User: What surface of the target does this nanobody cover? The target is a SnoaL-like domain-containing protein from Actinomycetes, possibly just one domain of it.

Target: MTIQEARRRLEQYFAEHPPALSGQLYIGSEWWEDADDYLPYWGAREYIVDGRLEFNRMDNLAIFIDKRTGEVRREYFTPNFDKIAGMTRVDAPDA

Starting nanobody: QVQLVETGGGLVQPGGSLKLSCAASGSTFLIYRMGWYRQAPGKQRELVATMNSYLTPYSEDSVKGRFTISRDNAKNTVYLQMNSLKPEDTAVYYCNAVLKFDSTRHYWGQGTQVTVSS

Predicted complex (target, then binder):
């Protein structure tokens, strides 16, 4: 799937599974990828765009989107550090 | 993990300028959100500026228009350009890195002193 299809899939996922945020949901344009997955940067707009620390997410979950199936997986960062550290940065602009 | 080293602090007169640097060492610099905080004696550490997305720097209202954060990914370095310095800007300035995918992990430098005095 393309990165724009993955972005739409993530938007649908959050509509069905609203995240526990203290601000406005924002899916950034700065993503990562490897052969199997996309890794979006997302959170509260007040944190991601405006830098307001009180809106920072208080979880440690990464979201992976499977490039073949579109499956959305929530996984802890620590067991996935080596995978994430090997990923390549990719732009995922809105629209 | 990341190690952060701040440089560029010092004594400067009111109205002067300083440029702080924060060199990051370790792998995967791009997975960190970088920022600058400061702490004056007897006060809590406060946000000064953060490099949020790669296109949108943010500065706190008290320093907006005077302080500008920037990032050089090739050098694994963030900067804080401080212009029109005032005595109330006197503080220890800290570089901060936060993992983009685990926001409970903050990394801090040792800090660099900025003193604005006539």
């Amino acid at each position: 799937m393309t990165i724009q299809e993955a972005r739409r899939r993530l938007e649908q996922y959050f509509a069905e599974h609203p995240p526990a945020l203290s601000g406005q949901l924002y899916i950034g344009s700065e993503w990562w990828e490897d052969a199997d997955d996309y890794l979006p940067y997302w959170g509260a707009r007040e944190y991601i765009v405006d830098g307001r620390l009180e809106f920072n997410r208080m979880d440690n979950l990464a979201i992976f989107i499977d490039k073949r199936t579109g499956e959305v997986r929530r996984e802890y960062f620590t067991p996935n550090f080596d995978k994430i550290a090997g990923m390549t940065r990719v732009d995922a602009p809105d629209a | 993990q990341v190690q952060l080293v701040e440089t560029g602090g010092g004594l400067v007169q009111p109205g002067g300028s300083l440029k702080l640097s924060c060199a990051a060492s370790g792998s995967t610099f791009l997975i960190y959100r970088m920022g600058w905080y400061r702490q004056a004696p007897g006060k809590q550490r406060e946000l000064v500026a953060t490099m949020n997305s790669y296109l949108t720097p943010y500065s706190e209202d008290s320093v907006k228009g005077r302080f500008t954060i920037s990032r050089d990914n090739a050098k694994n370095t963030v900067y804080l350009q401080m212009n029109s310095l005032k005595p109330e800007d006197t503080a220890v300035y800290y570089c901060n890195a936060v993992l983009k995918f685990d926001s409970t992990r903050h990394y801090w430098g040792q800090g660099t002193q900025v003193t604005v005095s006539s």

Model: It covers an aromatic patch around the target's Trp32, Tyr41 and Phe77, with Glu30 alongside, a helical stretch from Tyr47 to Leu53, and the loop from Asn56 to Asn60. Numbering is sequential along each chain, without an antibody scheme. All structures and binding effects here are computed, and none is measured.

User: What do K100R and T104G do in CDR3?

Model: The binder's Lys100 forms a salt bridge with target Glu30 and lies against Tyr41, while its Thr104 touches target Met58. The pair is predicted to impair binding. No reliable pose emerges, and either arginine's bulkier tip or glycine's flexibility could be responsible.

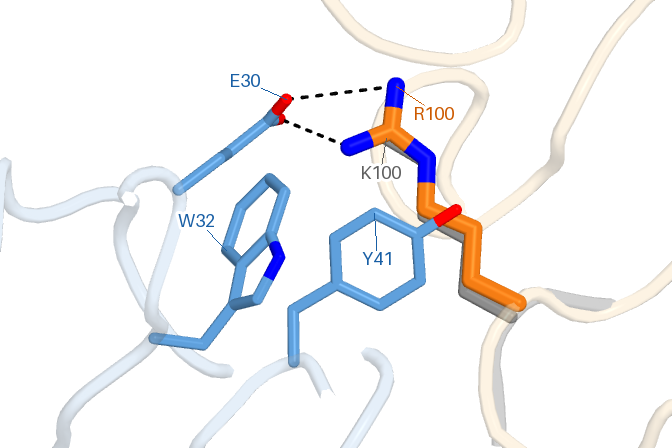
K100R near target Glu30, Trp32 and Tyr41, with the old side chain gray, the new one orange and target residues blue. Dashes in these pictures mark polar contacts in a single prediction; the description keeps to bonds found in a majority of the models.

User: And N52D in CDR2?

Model: The binder's Asn52 rests on target Val49. Computed binding stays about level, so the parent, the best design so far, is kept. The aspartate sits near the like-charged target Glu30, and contacts with target Ser29 and Phe77 disappear, apparently at little net cost.

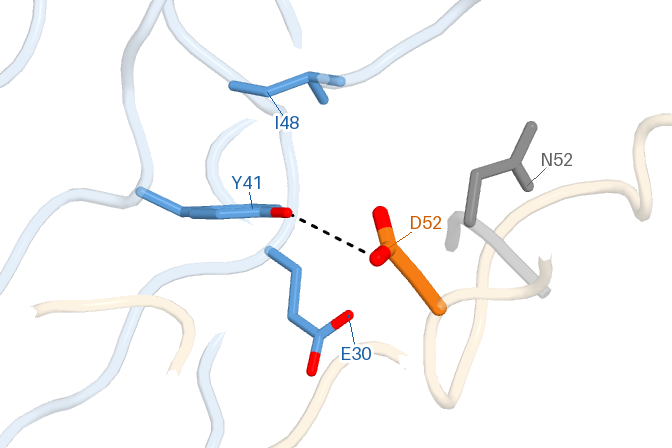
N52D near target Glu30, Tyr41 and Ile48, with the old binder laid onto the new pose.

User: What about D102I?

Model: Asp102 in CDR3 touches the target's Asn60 and Phe77. This candidate is expected to be a weaker binder. Its placement is uncertain, but a branched hydrocarbon may suit the polar edge of that loop poorly.

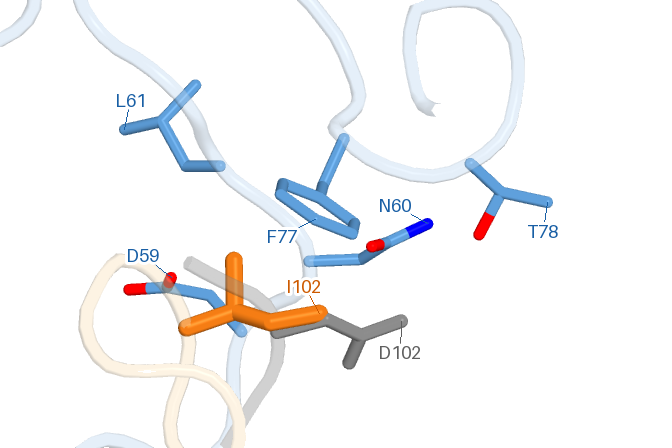
D102I beside target Asp59, Asn60 and Phe77.

User: How do V98L and F101L fare together?

Model: The binder's Val98 only grazes target Tyr47, whereas its Phe101 nestles among target Trp32, Leu39, Tyr41, Phe77 and Ile84. Computed binding goes down, leaving no dependable pose. Leucine plausibly fills that pocket less well than a ring, though the two changes cannot be separated.

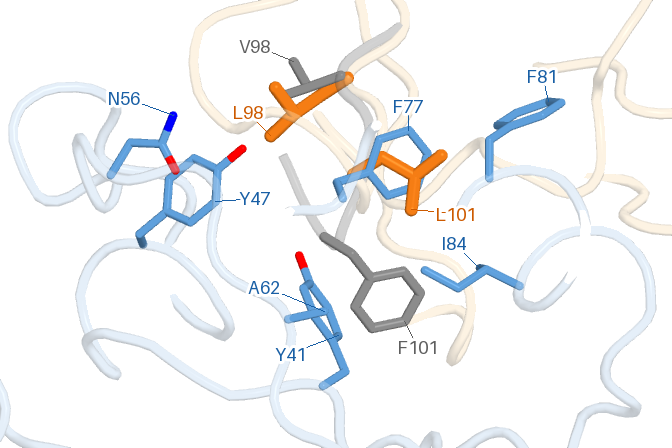
F101L and V98L near target Tyr41, Tyr47 and Phe77, laid onto the parent's pose.

User: Suppose K100R is paired with D102Y.

Model: That replaces the lysine bridging to target Glu30 and the aspartate against target Asn60 and Phe77. The combination is predicted to impair binding. There is no trustworthy pose; both side chains grow, so crowding is one possibility.

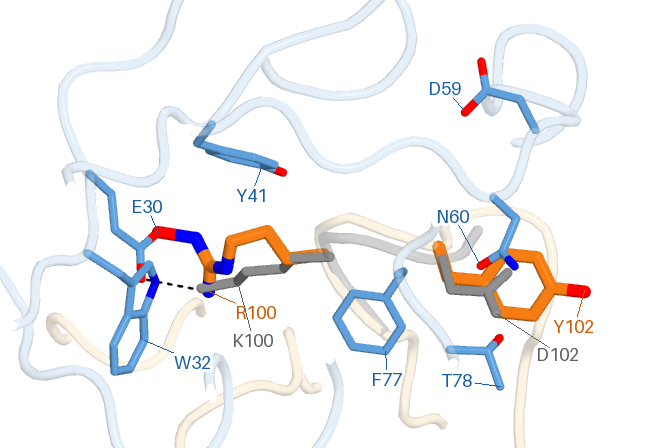
D102Y and K100R near target Glu30, Tyr41, Asn60 and Phe77.

User: What happens with F29S in CDR1 and T56N in CDR2?

Model: Neither the binder's Phe29 nor its Thr56 touches the target consistently. This candidate is expected to be a stronger binder and becomes the parent. Its Asn56 hydrogen-bonds to the backbone of target Val49, and its Ser29 brushes target Trp32.

The pose also shifts: binder Leu30 reaches target Ala85, and binder Tyr32 engages target Tyr47, while binder Arg33 loses its bonds to the target backbone. The new bond and the reseating may both help, but neither change can take sole credit.

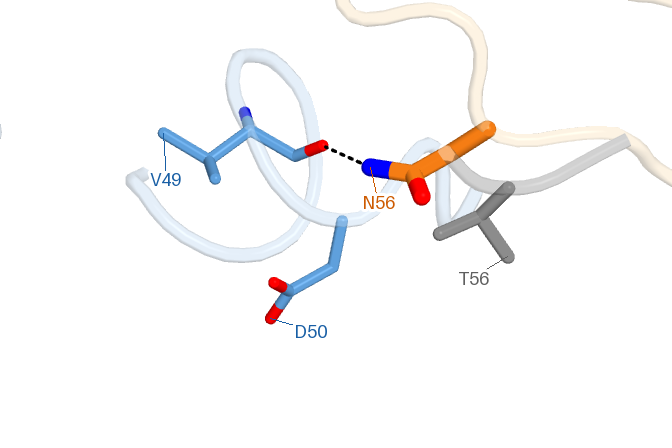
T56N near target Val49 and Asp50, with the old binder laid onto the new pose.

User: From this parent, what does L30V do?

Model: Leu30 in CDR1 lies against the target's helical Phe81, Ile84 and Ala85. Computed binding goes down sharply. No convincing pose remains, and valine is probably too short to reach this hydrophobic patch.

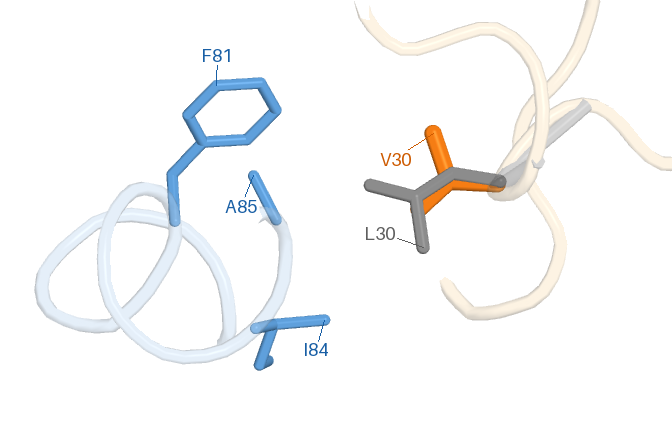
L30V near target Phe81, Ile84 and Ala85, laid onto the parent's pose.

User: And N56G?

Model: The binder's Asn56 bonds to the backbone of target Val49. The candidate is expected to be a much weaker binder, with no settled pose. Glycine has no side chain to make that bond and may loosen CDR2, which suggests the asparagine matters in its own right.

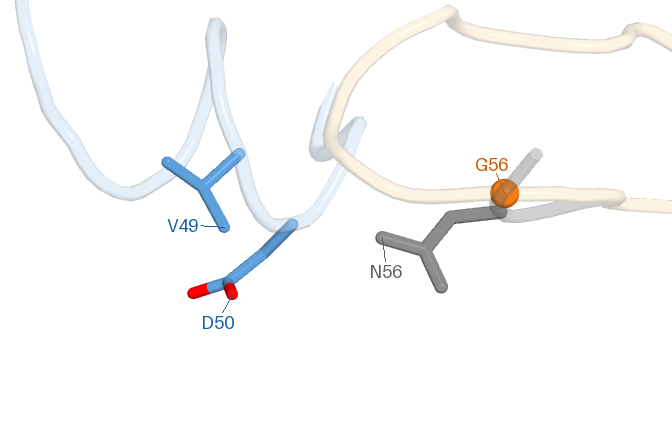
N56G near target Val49 and Asp50, laid onto the parent's pose.

User: What about N56D with S103D?

Model: Besides that same asparagine, this replaces binder Ser103, which hydrogen-bonds to the target's own Asn56 and the backbone of its Arg57. The pair is predicted to impair binding severely, and the pose is unresolved. Aspartate cannot donate a side-chain hydrogen bond, and the added charges may be unwelcome near target Asp50 and Asp59.

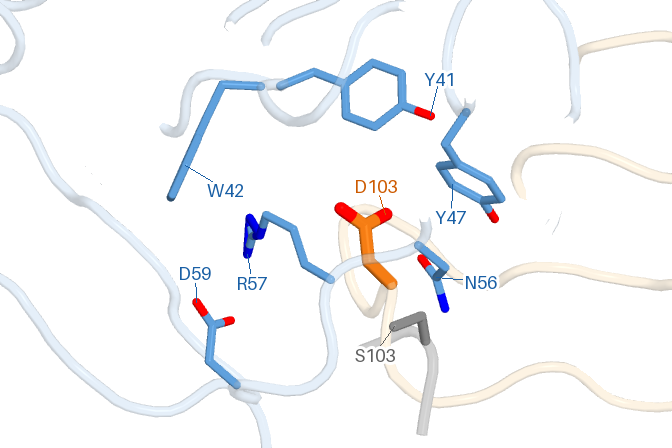
S103D near target Tyr47, Asn56, Arg57 and Asp59.

User: How does K100V fare?

Model: In this parent, the binder's Lys100 pairs with target Glu30 and runs along Trp32 and Tyr41. Computed binding goes down, without a reliable pose. Valine likely lacks both the charge for the glutamate and the length to cover the rings.

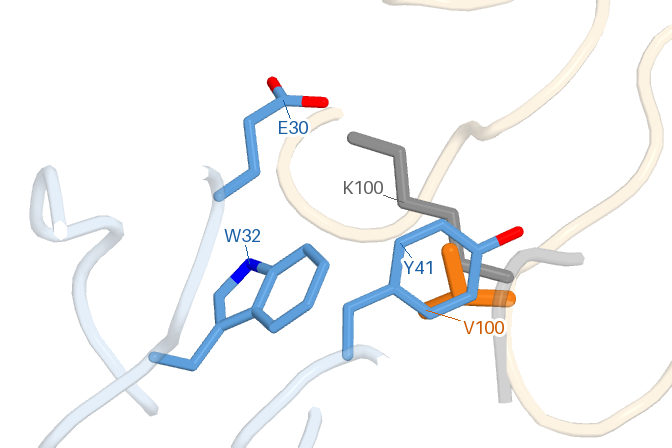
K100V near target Glu30, Trp32 and Tyr41.

User: What does Y32H do in CDR1?

Model: The binder's Tyr32 rests on target Tyr47 and Ile48 and bonds to their backbone. This candidate is expected to be a much stronger binder, and it becomes the parent.

Histidine keeps both contacts and the Ile48 backbone bond, and adds packing and a hydrogen bond with target Tyr41. Elsewhere, binder Arg33, Thr50 and Tyr54 gain contacts with target Tyr47, Leu53 and Tyr26, respectively. The smaller ring, with its two polar nitrogens, probably lets the surfaces fit more closely.

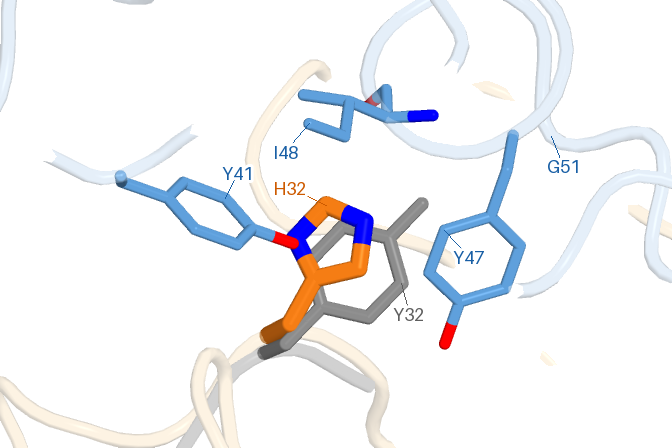
Y32H among target Tyr41, Tyr47 and Ile48.

User: And Y54W in CDR2?

Model: The binder's Tyr54 hydrogen-bonds to target Tyr26 and leans on Ile48 and Val49. Computed binding is essentially unchanged, so tyrosine stays. Tryptophan retains only the Val49 contact, which suggests another large ring can serve without the Tyr26 bond.

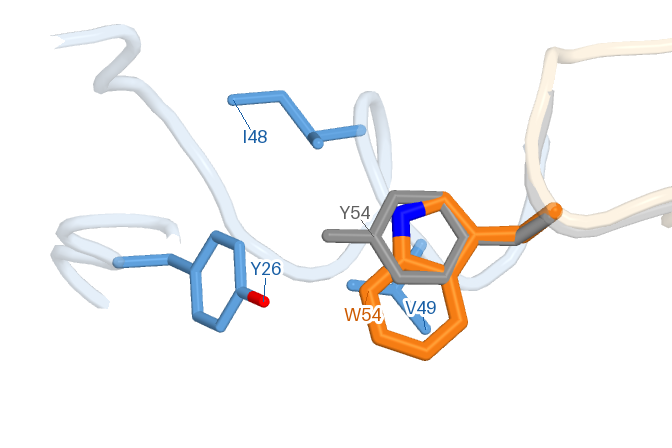
Y54W near target Tyr26, Ile48 and Val49.

User: What about V98T with K100L?

Model: The binder's Val98 skims target Tyr47, and its Lys100 contacts target Glu30, Trp32 and Tyr41. Together the changes are predicted to impair binding greatly. Threonine still skims Tyr47 and leucine still covers both rings, but the salt bridge vanishes, as do some contacts with target Leu53 and Arg57. Lost charge is a likely cause, consistent with K100V, though threonine may contribute.

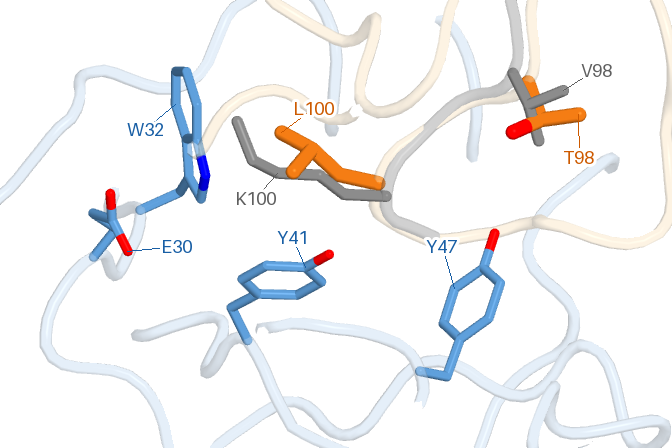
K100L and V98T near target Glu30, Trp32, Tyr41 and Tyr47.

User: How does Y54D turn out?

Model: It removes the binder tyrosine that meets target Tyr26, Ile48 and Val49. Computed binding goes down steeply. Aspartate hardly reaches Ile48 and Val49, and other contacts with target Tyr47 and Leu53 fall away. Since tryptophan is tolerated, this position seems to need a broad ring against those nonpolar residues.

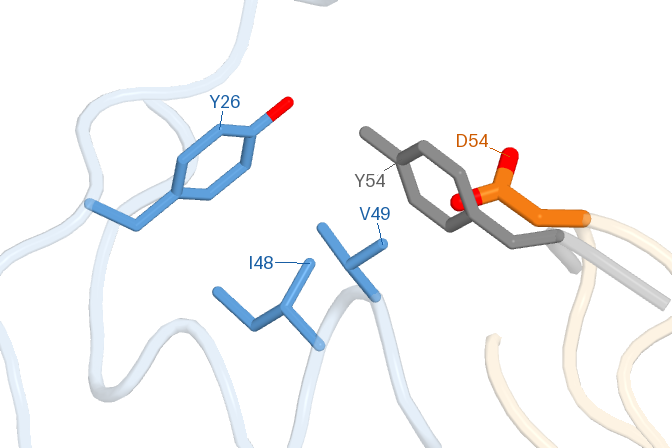
Y54D near target Tyr26, Ile48 and Val49.

User: What do R33V and S103G do?

Model: The binder's Arg33 bonds to target Tyr47 and touches Leu53; its Ser103 bonds to target Asn56 and the Arg57 backbone. The pair is predicted to improve binding and is carried forward.

Valine still packs against Tyr47 and Leu53, while glycine bonds to target Asn56 through its backbone. Binder Leu30 gains target Phe81, framework Leu47 replaces Thr50 against target Leu53, and binder Tyr54 trades target Tyr26 and Val49 for a bond to Glu30. Smaller residues may allow a snugger fit, but their separate shares are unknown.

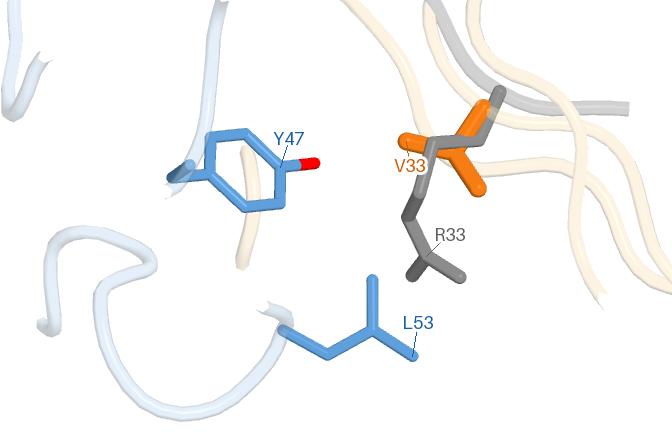
R33V beside target Tyr47 and Leu53.

User: And S29G?

Model: The binder's Ser29 makes only glancing contact with target Trp32. Computed binding holds roughly steady, and the parent is kept. Glycine touches just as lightly, so the hydroxyl appears to add little.

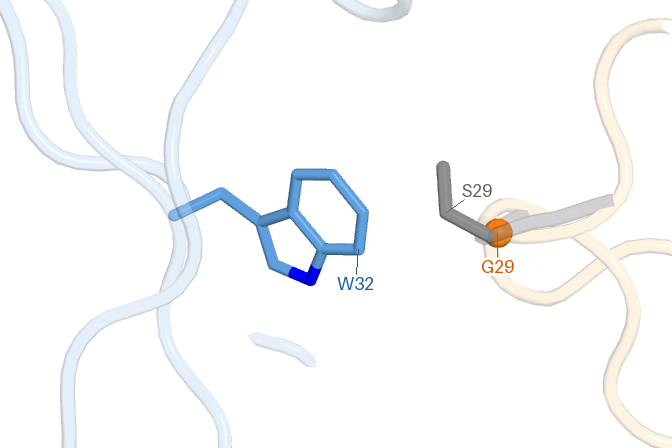
S29G beside target Trp32.

User: What about S27N with F101P?

Model: The binder's Ser27 just brushes target Phe81, while its Phe101 occupies the pocket lined by target Trp32, Leu39, Tyr41, Phe77 and Ile84. The candidate is expected to be a far weaker binder. Asparagine grazes target Ala85, and proline retains only Phe77. The emptied pocket is the likelier cause, although this pairing does not isolate it.

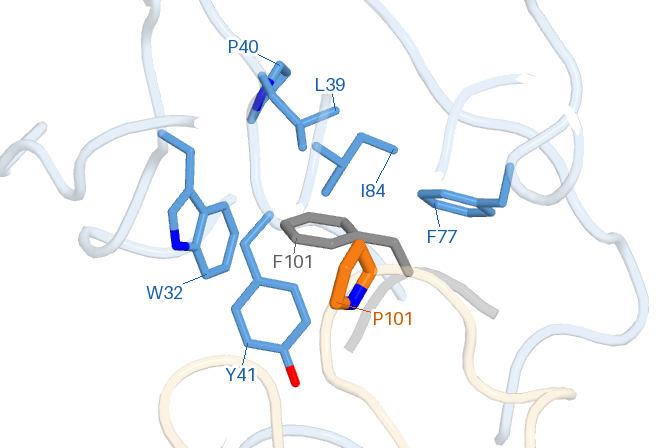
F101P near target Trp32, Leu39, Tyr41, Phe77 and Ile84.

User: How does H32N fare?

Model: The binder's His32 sits against target Tyr41, Tyr47 and Ile48 and bonds to the Ile48 backbone. The change is predicted to impair binding heavily. Asparagine hydrogen-bonds to both tyrosines but loses the packing and the backbone bond, and binder Tyr54 leaves target Glu30 and Tyr41. Polarity alone seems insufficient: the site apparently favors a ring, preferably one smaller than tyrosine's.

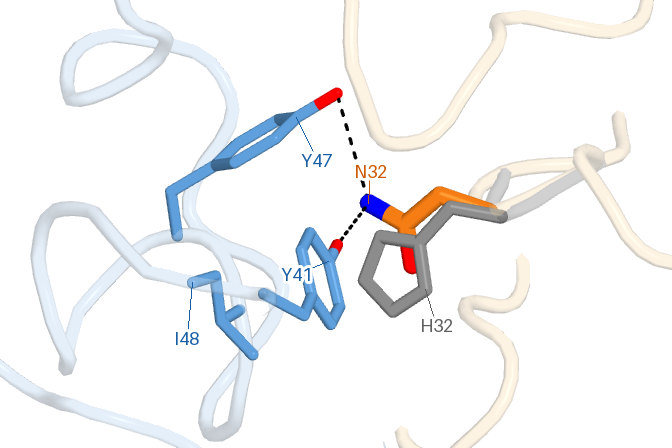
H32N among target Tyr41, Tyr47 and Ile48.

User: Which design is best overall?

Model: The one carrying F29S, Y32H, R33V, T56N and S103G. It is expected to be a much stronger binder than the start, and its interface is modelled with confidence.

Final nanobody: QVQLVETGGGLVQPGGSLKLSCAASGSTSLIHVMGWYRQAPGKQRELVATMNSYLNPYSEDSVKGRFTISRDNAKNTVYLQMNSLKPEDTAVYYCNAVLKFDGTRHYWGQGTQVTVSS

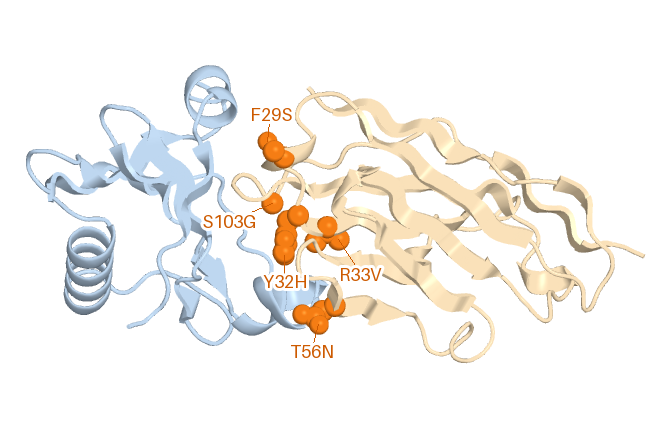
The whole final complex, with the target pale blue, the binder pale orange and side chains that differ from the start as orange spheres.

User: So what does this target want from a binder?

Model: The predictions favor a compact, hydrogen-bonding ring at binder position 32, against target Tyr41, Tyr47 and Ile48. They also favor leucine at 30 for the target's Phe81 helix, a large aromatic at 54, and asparagine at 56 for the target's Val49 backbone. In CDR3, they favor lysine at 100 for target Glu30 and aspartate over isoleucine at 102. Phenylalanine at 101 in the hydrophobic pocket, and valine at 33 with glycine at 103, look preferable too, though that evidence comes from paired changes.

Binder position 29 accepts serine or glycine, and 52 tolerates aspartate. The predictions argue against shortening Leu30, removing the rings at 32, 54 or 101, replacing Asn56 with glycine, or giving up the charge at 100.